The target was the toxin RelE from Pseudomonadota: MQTIVELPEFIKRASNLLKDGEKASIINYLAFHPQAGDLIQGTGGIRKLRWSAQGKGKSGGVRVIYYYHNGCVPLFLLTVFGKGEKANISKSERNELSKLTELLLKRYGG

The starting antibody Fv was: VH: QVQLVQSGAEVKKPGASVKVSCKASGYPIAVFDINWVRQAPGQGLEWMGEILPFSGETYYDEKFQGRVTMTRDTSISTAYMELSRLRSDDTAVYYCARTEFDYFSGLAYWGQGTTVTVSS VL: DIQMTQSPSFLSASVGDRVTITCRASQSIGTSLAWYQQKPEKAPKRLIYKASNLASGVPSRFSGSGSGTEFTLTISSLQPEDFATYYCQQDYNYLPTFGQGTKLEIK

Structure prediction before any mutation:
């Protein structure tokens, strides 16, 4: 079972975008399925998980952005976006995410 | 070595705006919350707001709502705080400060401060 | 808003004394509290995080304790360089707030 760490942006945005219980469900799902999200190319391991709410299809709900390296490094929940917010991760943002993954691995990768 | 270097002192008239910059080095600026805190002469610390790294979402203290804008430009590793419709009681030292990975660890690194003087 | 109240606002003590500064939150904040030291014309420096953890490079004479609504910063043996103003800060929610400060003077 994967260790999950919530970063500050995820904590703040999840409290606004997710109801009680939904965050726990996402965390439990990723603890058992850490590779379920789609890789974001050029980021060094950042993934995007689409999470449906209220029985809607995957195009409804939220998108969880997280870093997964392996079972020895915590899975980091970076942020979350609601339906209709950010559609794509830009090239500039992918570069910043790559810097973030390098820093997380250096600090926690033992 | 994490370092936050702020722009220089400013003198402004009432009604003007000021934009203070905070250039980060030793880490990517877009990965940590940047907070802005001010301190009037002889007074305590006053949190103004913050900008989230991934979304760019901002949170402002109610006192500054409508007058403050916080932005960042990740291409030059710089955060900005702009305060409009300045009044004499906005005279203060303005600090940028950064959190750690752990949200509940407070403000680990501080800029040197930018003195803004508002006088007629 | 979570209000943070420090006591005392002003403290005078001698080198070698044990000094205690108290910070009270208007509602429970768990252990989500930091302590800062600020010397004249300098930026604040973080001393303590999560109520009781000593920040890197801070002398071991500084310690923090407390949880919930009541917190203390203790300097076990006051040194001349500890003359400063001390602030507590909660970061329990999205709107961090500072205490009003405690000015420590050395007799």
């Amino acid at each position: 079972m994967q260790t999950i760490v919530e970063l500050p942006e995820f904590i703040k945005r999840a409290s606004n975008l997710l109801k009680d219980g939904e965050k726990a469900s996402i965390i439990n799902y990723l603890a058992f399925h850490p590779q379920a999200g789609d890789l974001i190319q050029g980021t060094g391991g950042i993934r995007k998980l689409r999470w449906s709410a209220q029985g809607k299809g995957k195009s409804g709900g939220v998108r969880v952005i997280y870093y997964y390296h392996n079972g020895c490094v915590p899975l980091f929940l970076l942020t979350v976006f609601g339906k209709g917010e950010k559609a794509n991760i830009s090239k500039s943002e992918r570069n910043e995410l790559s810097k973030l993954t390098e820093l997380l691995l250096k600090r926690y990768g033992g | 070595q994490v370092q936050l270097v702020q722009s220089g002192a400013e003198v402004k008239k009432p009604g003007a705006s000021v934009k203070v910059s905070c250039k980060a080095s030793g880490y990517p600026i877009a990965v940590f919350d940047i907070n802005w805190v001010r301190q009037a002469p002889g007074q305590g610390l006053e949190w103004m707001g913050e900008i989230l790294p991934f979304s760019g979402e901002t949170y402002y203290d109610e006192k500054f709502q409508g007058r403050v804008t916080m932005t960042r430009d990740t291409s030059i590793s710089t955060a900005y705080m702009e305060l409009s419709r300045l009044r004499s009681d906005d005279t203060a030292v303005y600090y940028c400060a950064r959190t750690e990975f752990d949200y509940f660890s407070g403000l680990a690194y501080w800029g040197q401060g930018t003195t803004v003087t508002v006088s007629s | 808003d979570i209000q943070m109240t420090q006591s005392p606002s002003f403290l005078s003590a001698s080198v070698g004394d044990r000094v205690t500064i108290t910070c009270r939150a208007s509602q429970s904040i768990g252990t989500s509290l930091a302590w800062y030291q600020q010397k004249p014309e300098k930026a604040p420096k973080r001393l303590i995080y999560k109520a009781s953890n000593l920040a890197s490079g801070v002398p071991s004479r500084f310690s923090g304790s407390g949880s919930g609504t009541e917190f203390t910063l203790t300097i076990s043996s006051l040194q001349p360089e500890d003359f400063a103003t001390y602030y507590c800060q909660q970061d329990y929610n999205y709107l961090p707030t500072f205490g009003q400060g405690t000015k420590l003077e050395i007799k």

Every complex described here was modelled, and every binding outcome was a prediction drawn from those models, not a measurement.

The first trial changed heavy tyrosine 59 to glutamine, with each chain numbered sequentially, and computed binding stayed about level. The tyrosine had rested against target Lys12, whereas glutamine found no lasting partner. That ring contact appeared dispensable, and the starting design remained the incumbent.

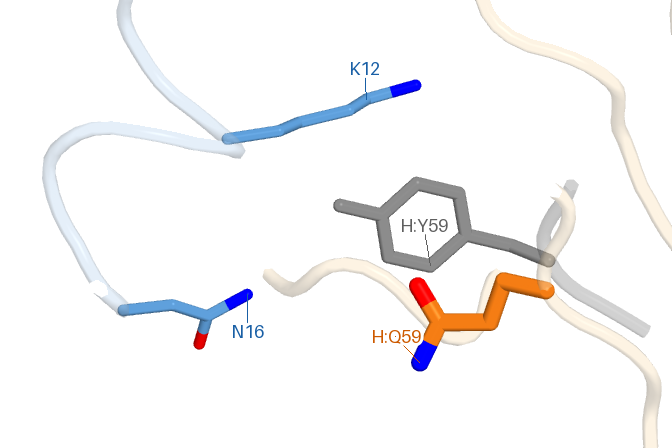
Heavy tyrosine 59 to glutamine, with the old side chain gray, the new one orange, and target Lys12 and Asn16 blue. These views use one predicted model apiece and draw its polar contacts as dashes; only those that persist from model to model count as bonds in the text.

The second trial paired heavy tyrosine 27 to phenylalanine with light tyrosine 94 to tryptophan, and expected affinity hardly moved. Heavy Tyr27 had only grazed target Leu103. Light Trp94 gave up hydrogen bonds to target Ser15 and the Lys12 backbone, but lay against Ile11 and Lys12. Neither edit was kept.

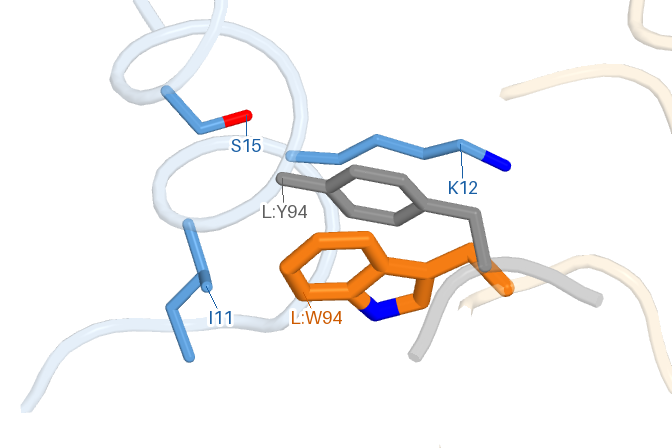
Light tyrosine 94 to tryptophan, beside target Ile11, Lys12 and Ser15.

With heavy alanine 30 to leucine, the antibody was predicted to bind more tightly. Alanine, in the first heavy loop, had scarcely reached target Glu96, while leucine lay against both Glu93 and Glu96. Glutamate has a nonpolar stem beneath its charge, and covering those stems along the helix probably outweighed the contacts lost at heavy Tyr59 and Phe101. This variant became the incumbent.

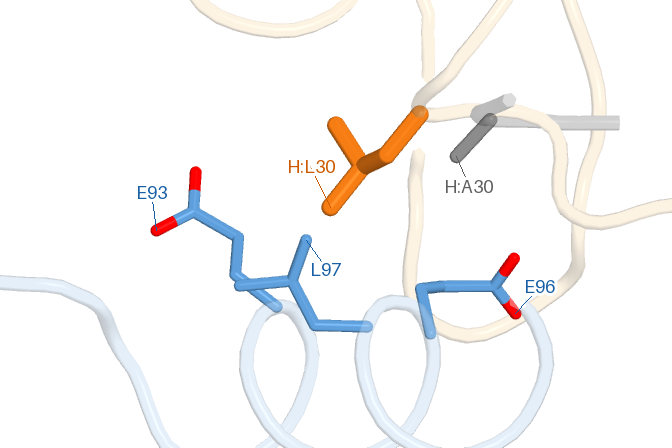
Heavy alanine 30 to leucine, with target Glu93, Glu96 and Leu97.

Next came heavy serine 55 to tryptophan, and computed binding went down sharply. This serine, in the second heavy loop, had hydrogen-bonded to target Glu9 through both backbone and side chain while touching Arg13. The variant could not be placed reliably on the target, so a lost hydroxyl and excess bulk were only plausible explanations.

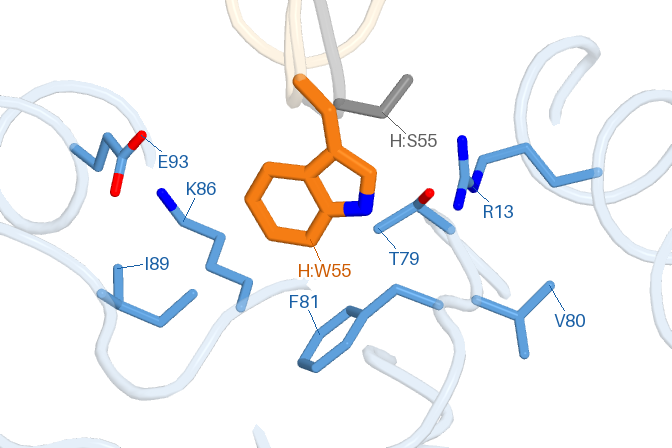
Heavy serine 55 to tryptophan, among target residues including Arg13, Phe81 and Lys86.

Heavy serine 55 to tyrosine, together with light tyrosine 94 to serine, was expected to reduce affinity greatly. The edits replaced the serine bonded to target Glu9 and a ring lying against target Lys12, and no trustworthy arrangement emerged. Either could have contributed, although the previous trial made the large ring at heavy position 55 a likely suspect.

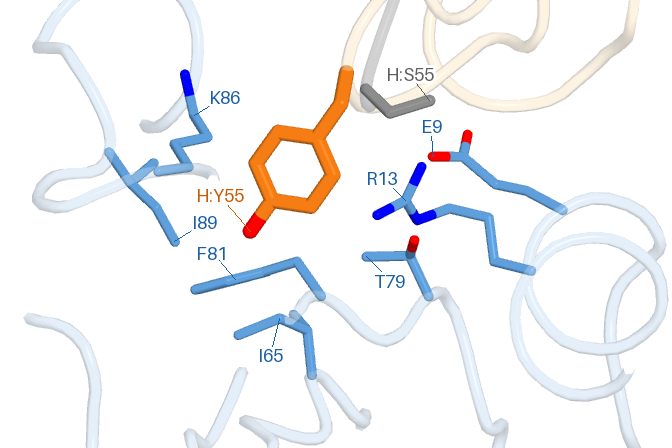
Heavy serine 55 to tyrosine, among target residues including Glu9, Arg13 and Phe81.

Changing heavy phenylalanine 54 to valine left predicted binding much the same. Valine kept the backbone hydrogen bond to target Glu9 and the packing with Glu9 and Thr79, but fell short of Leu78 and Leu97. New contacts, from heavy Val31 to target Leu103 and heavy Ser55 to target Phe81, may have compensated. The incumbent kept its phenylalanine.

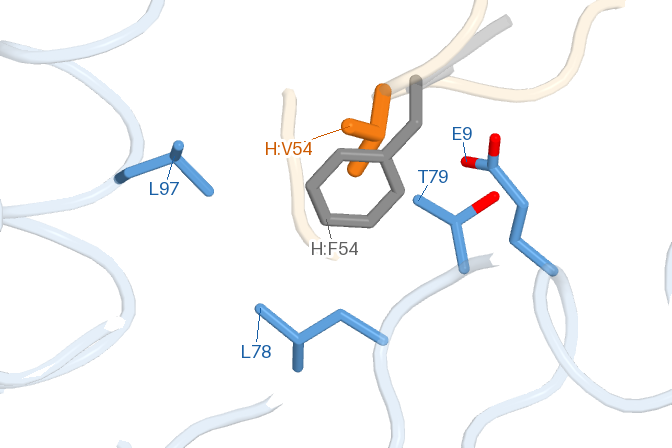
Heavy phenylalanine 54 to valine, with target Glu9, Leu78, Thr79 and Leu97.

The variant carrying heavy leucine 52 to glutamate was predicted to bind far more weakly. Leucine had nestled against target Glu9, Lys12 and Arg13, and its replacement yielded no dependable model. Despite their charges, those neighbours probably offered mainly hydrocarbon stems, where a carboxylate would be costly to bury and might repel Glu9.

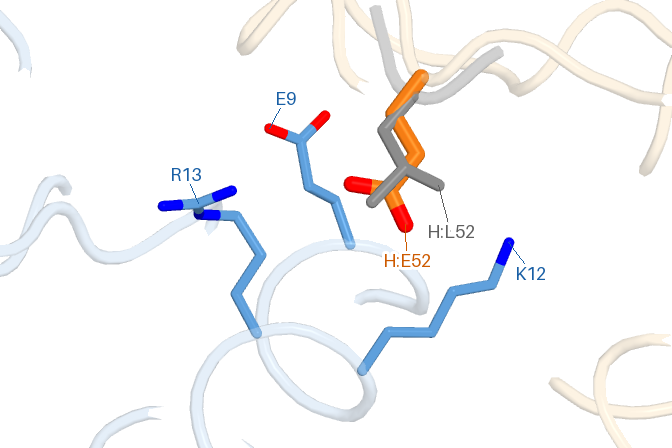
Heavy leucine 52 to glutamate, beside target Glu9, Lys12 and Arg13.

The eighth trial combined heavy leucine 52 to arginine with heavy phenylalanine 54 to asparagine, and computed binding fell steeply. The original pair had covered a target patch running from Glu9 and Lys12 to Leu78 and Leu97. The new contacts could not be established. Making both side chains polar presumably spoiled that packing, but their effects were not separated.

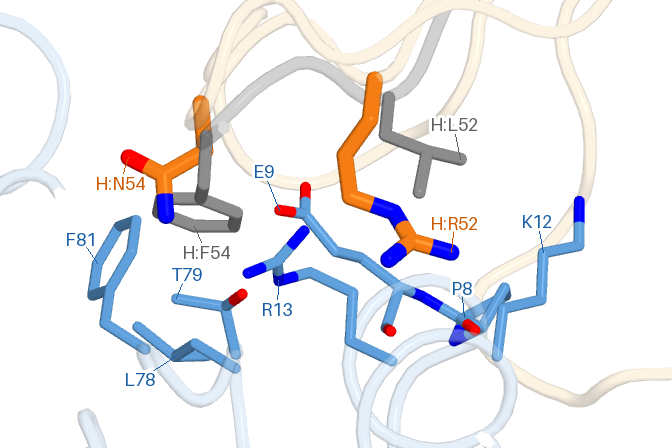
Heavy leucine 52 to arginine and phenylalanine 54 to asparagine, overlaid on the incumbent's pose near target Glu9, Lys12, Arg13 and Leu78.

Heavy tyrosine 103 to histidine made little difference to expected affinity. From the third heavy loop, tyrosine had touched target Pro8, Ile11 and Lys12, while the smaller histidine retained only Ile11. The broader coverage seemed to add little, and the incumbent stood.

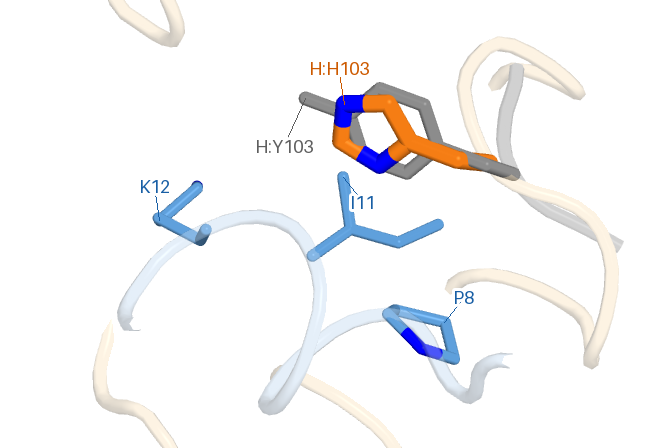
Heavy tyrosine 103 to histidine, with target Pro8, Ile11 and Lys12.

When heavy aspartate 33 to glycine was joined with heavy aspartate 102 to glutamate, computed binding went up. Glycine surrendered a salt bridge to target Lys12, and heavy Glu102 just brushed target Pro8, where aspartate had lacked a regular partner. Heavy Tyr59 also regained its contact with target Lys12. These contacts did not readily explain the gain, and neither edit could be credited alone. Both entered the incumbent.

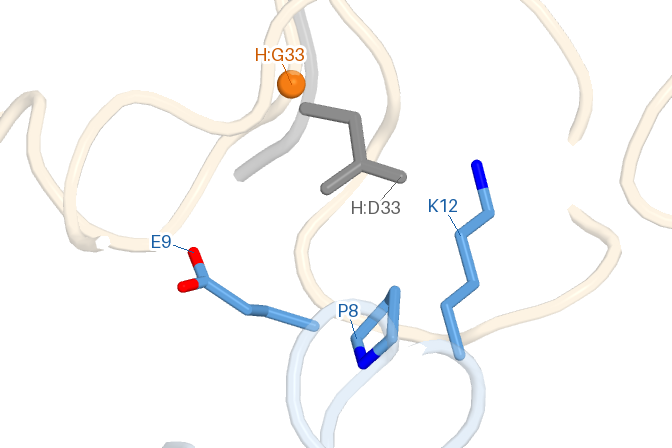
Heavy aspartate 33 to glycine, near target Pro8, Glu9 and Lys12.

Heavy phenylalanine 54 to tyrosine was expected to reduce affinity. In the new incumbent, the phenylalanine sat in a largely nonpolar pocket of target Ile65, Thr79, Phe81, Lys86, Ile89 and Leu97. Tyrosine kept most of these neighbours and made a backbone hydrogen bond to target Glu9, but lost Lys86, while heavy Ile29 stopped packing against target Glu96. The pocket may have accommodated the added hydroxyl poorly.

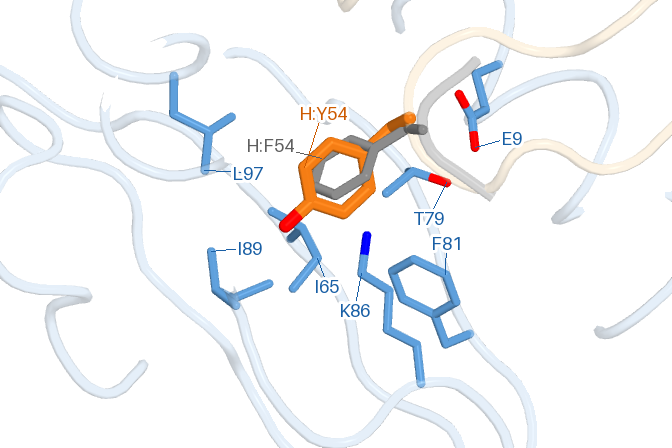
Heavy phenylalanine 54 to tyrosine, among target residues including Ile65, Phe81, Ile89 and Leu97.

With heavy leucine 52 to isoleucine and heavy glutamate 57 to methionine, the antibody was predicted to bind much more weakly. Methionine could not preserve the salt bridge to target Arg13, and isoleucine's branching may have fitted less well against target Glu9, Lys12 and Arg13. The modelled placement was uncertain, and neither edit was tried alone.

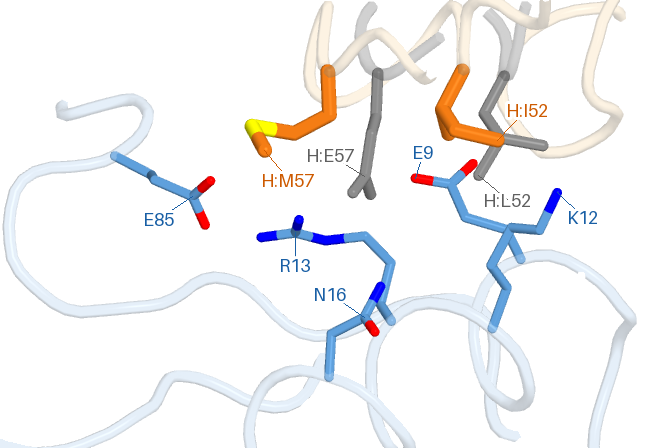
Heavy leucine 52 to isoleucine and glutamate 57 to methionine, near target Glu9, Lys12, Arg13 and Asn16.

The thirteenth trial, heavy proline 53 to arginine plus heavy glutamate 102 to arginine, was inferior by the score. Heavy position 53 only skimmed target Glu9 either way. Heavy Arg102, however, brought a positive charge close to target Arg107, and packing was lost at heavy Ile29 and Tyr103. Repulsion was a reasonable explanation, though removing the proline could also have loosened its loop.

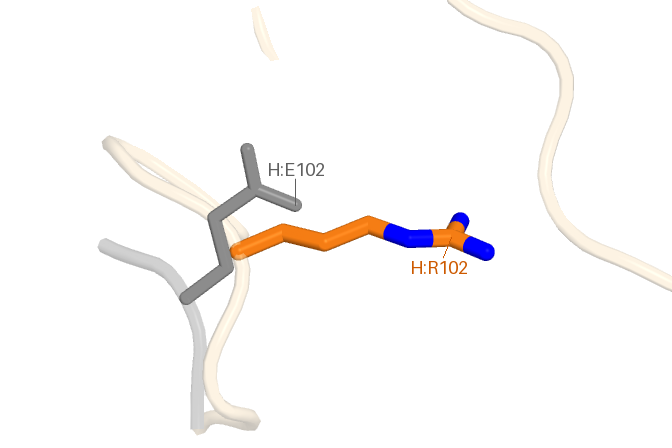
Heavy glutamate 102 to arginine, with no target residue near enough to be drawn.

Heavy phenylalanine 54 to tryptophan, alongside heavy serine 55 to tyrosine, sent computed binding far down. Tryptophan gained a hydrogen bond to target Glu93 but left Ile65, Phe81, Lys86 and Ile89. Tyrosine lay against target Arg13, Phe81 and Lys86, without serine's hydrogen bonds to Glu9. The two large rings may have competed for space, consistent with the earlier results at heavy position 55.

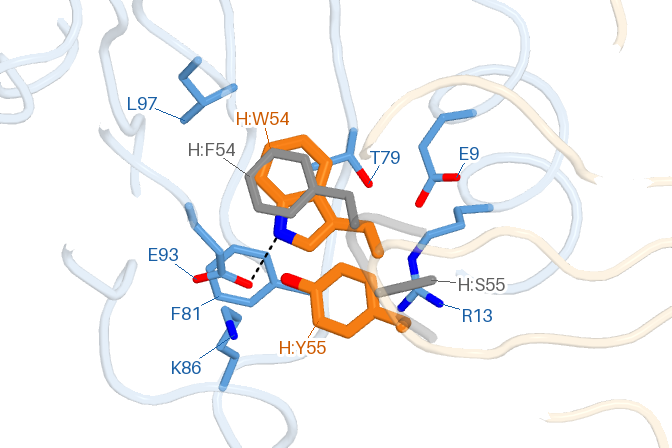
Heavy phenylalanine 54 to tryptophan and serine 55 to tyrosine, near target Glu9, Arg13, Phe81 and Glu93.

Heavy phenylalanine 101 to leucine was expected to enhance affinity. The ring had touched target Leu7, Leu104 and Tyr108, whereas leucine retained only Leu7. Contacts alone did not account for the improvement, though a smaller side chain may have settled more easily on this nonpolar surface. The edit was kept.

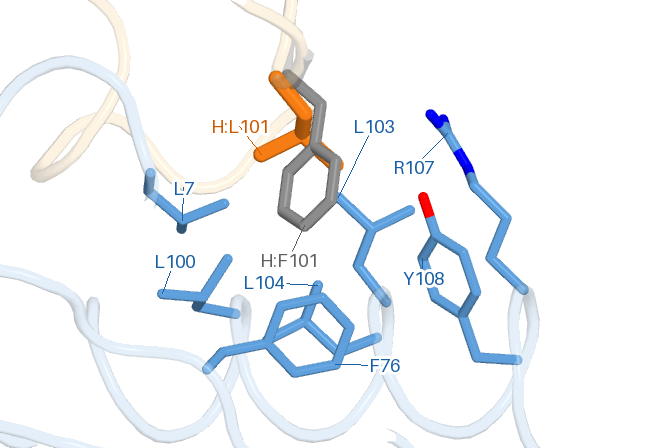
Heavy phenylalanine 101 to leucine, among target residues including Leu7, Leu104 and Tyr108.

That incumbent was the best design overall, predicted to bind far more tightly than the start, with a confidently modelled interface. It carried four heavy edits: alanine 30 to leucine, aspartate 33 to glycine, phenylalanine 101 to leucine and aspartate 102 to glutamate.

Its sequence was: VH: QVQLVQSGAEVKKPGASVKVSCKASGYPILVFGINWVRQAPGQGLEWMGEILPFSGETYYDEKFQGRVTMTRDTSISTAYMELSRLRSDDTAVYYCARTELEYFSGLAYWGQGTTVTVSS VL: DIQMTQSPSFLSASVGDRVTITCRASQSIGTSLAWYQQKPEKAPKRLIYKASNLASGVPSRFSGSGSGTEFTLTISSLQPEDFATYYCQQDYNYLPTFGQGTKLEIK

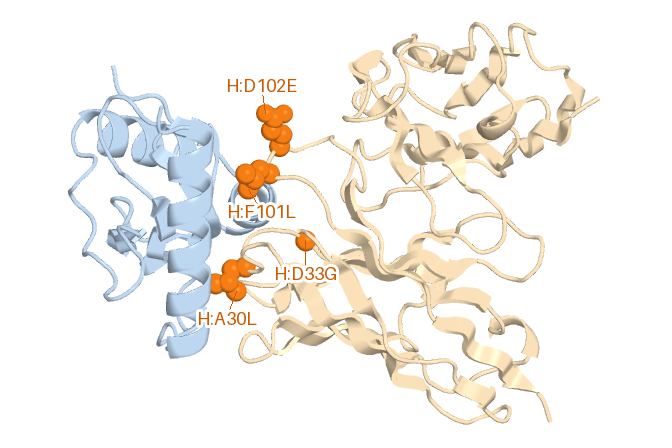
The whole final complex, with the target pale blue, the binder pale orange and side chains differing from the start as orange spheres.

Against this target, the predictions favored an interface carried mainly by the heavy chain. In its second loop, they favored nonpolar Leu52 against target Glu9 and Lys12, a hydrophobic residue at heavy position 54, and small, hydrogen-bonding heavy Ser55 at target Glu9. Acidic heavy Glu50 and Glu57 faced target Lys12 and Arg13, though neither was tested alone. Leucine was preferred at heavy position 30, along the helix bearing target Glu93 and Glu96, and at heavy position 101, beside target Leu7. Heavy Gly33 and Glu102 were favored as a pair, while heavy positions 59 and 103 and light position 94 tolerated some change.

The predictions argued against charge at heavy position 52, tyrosine at 54 and bulky rings at 55, and, less certainly, against giving up heavy Glu57 or placing a positive charge near target Arg107.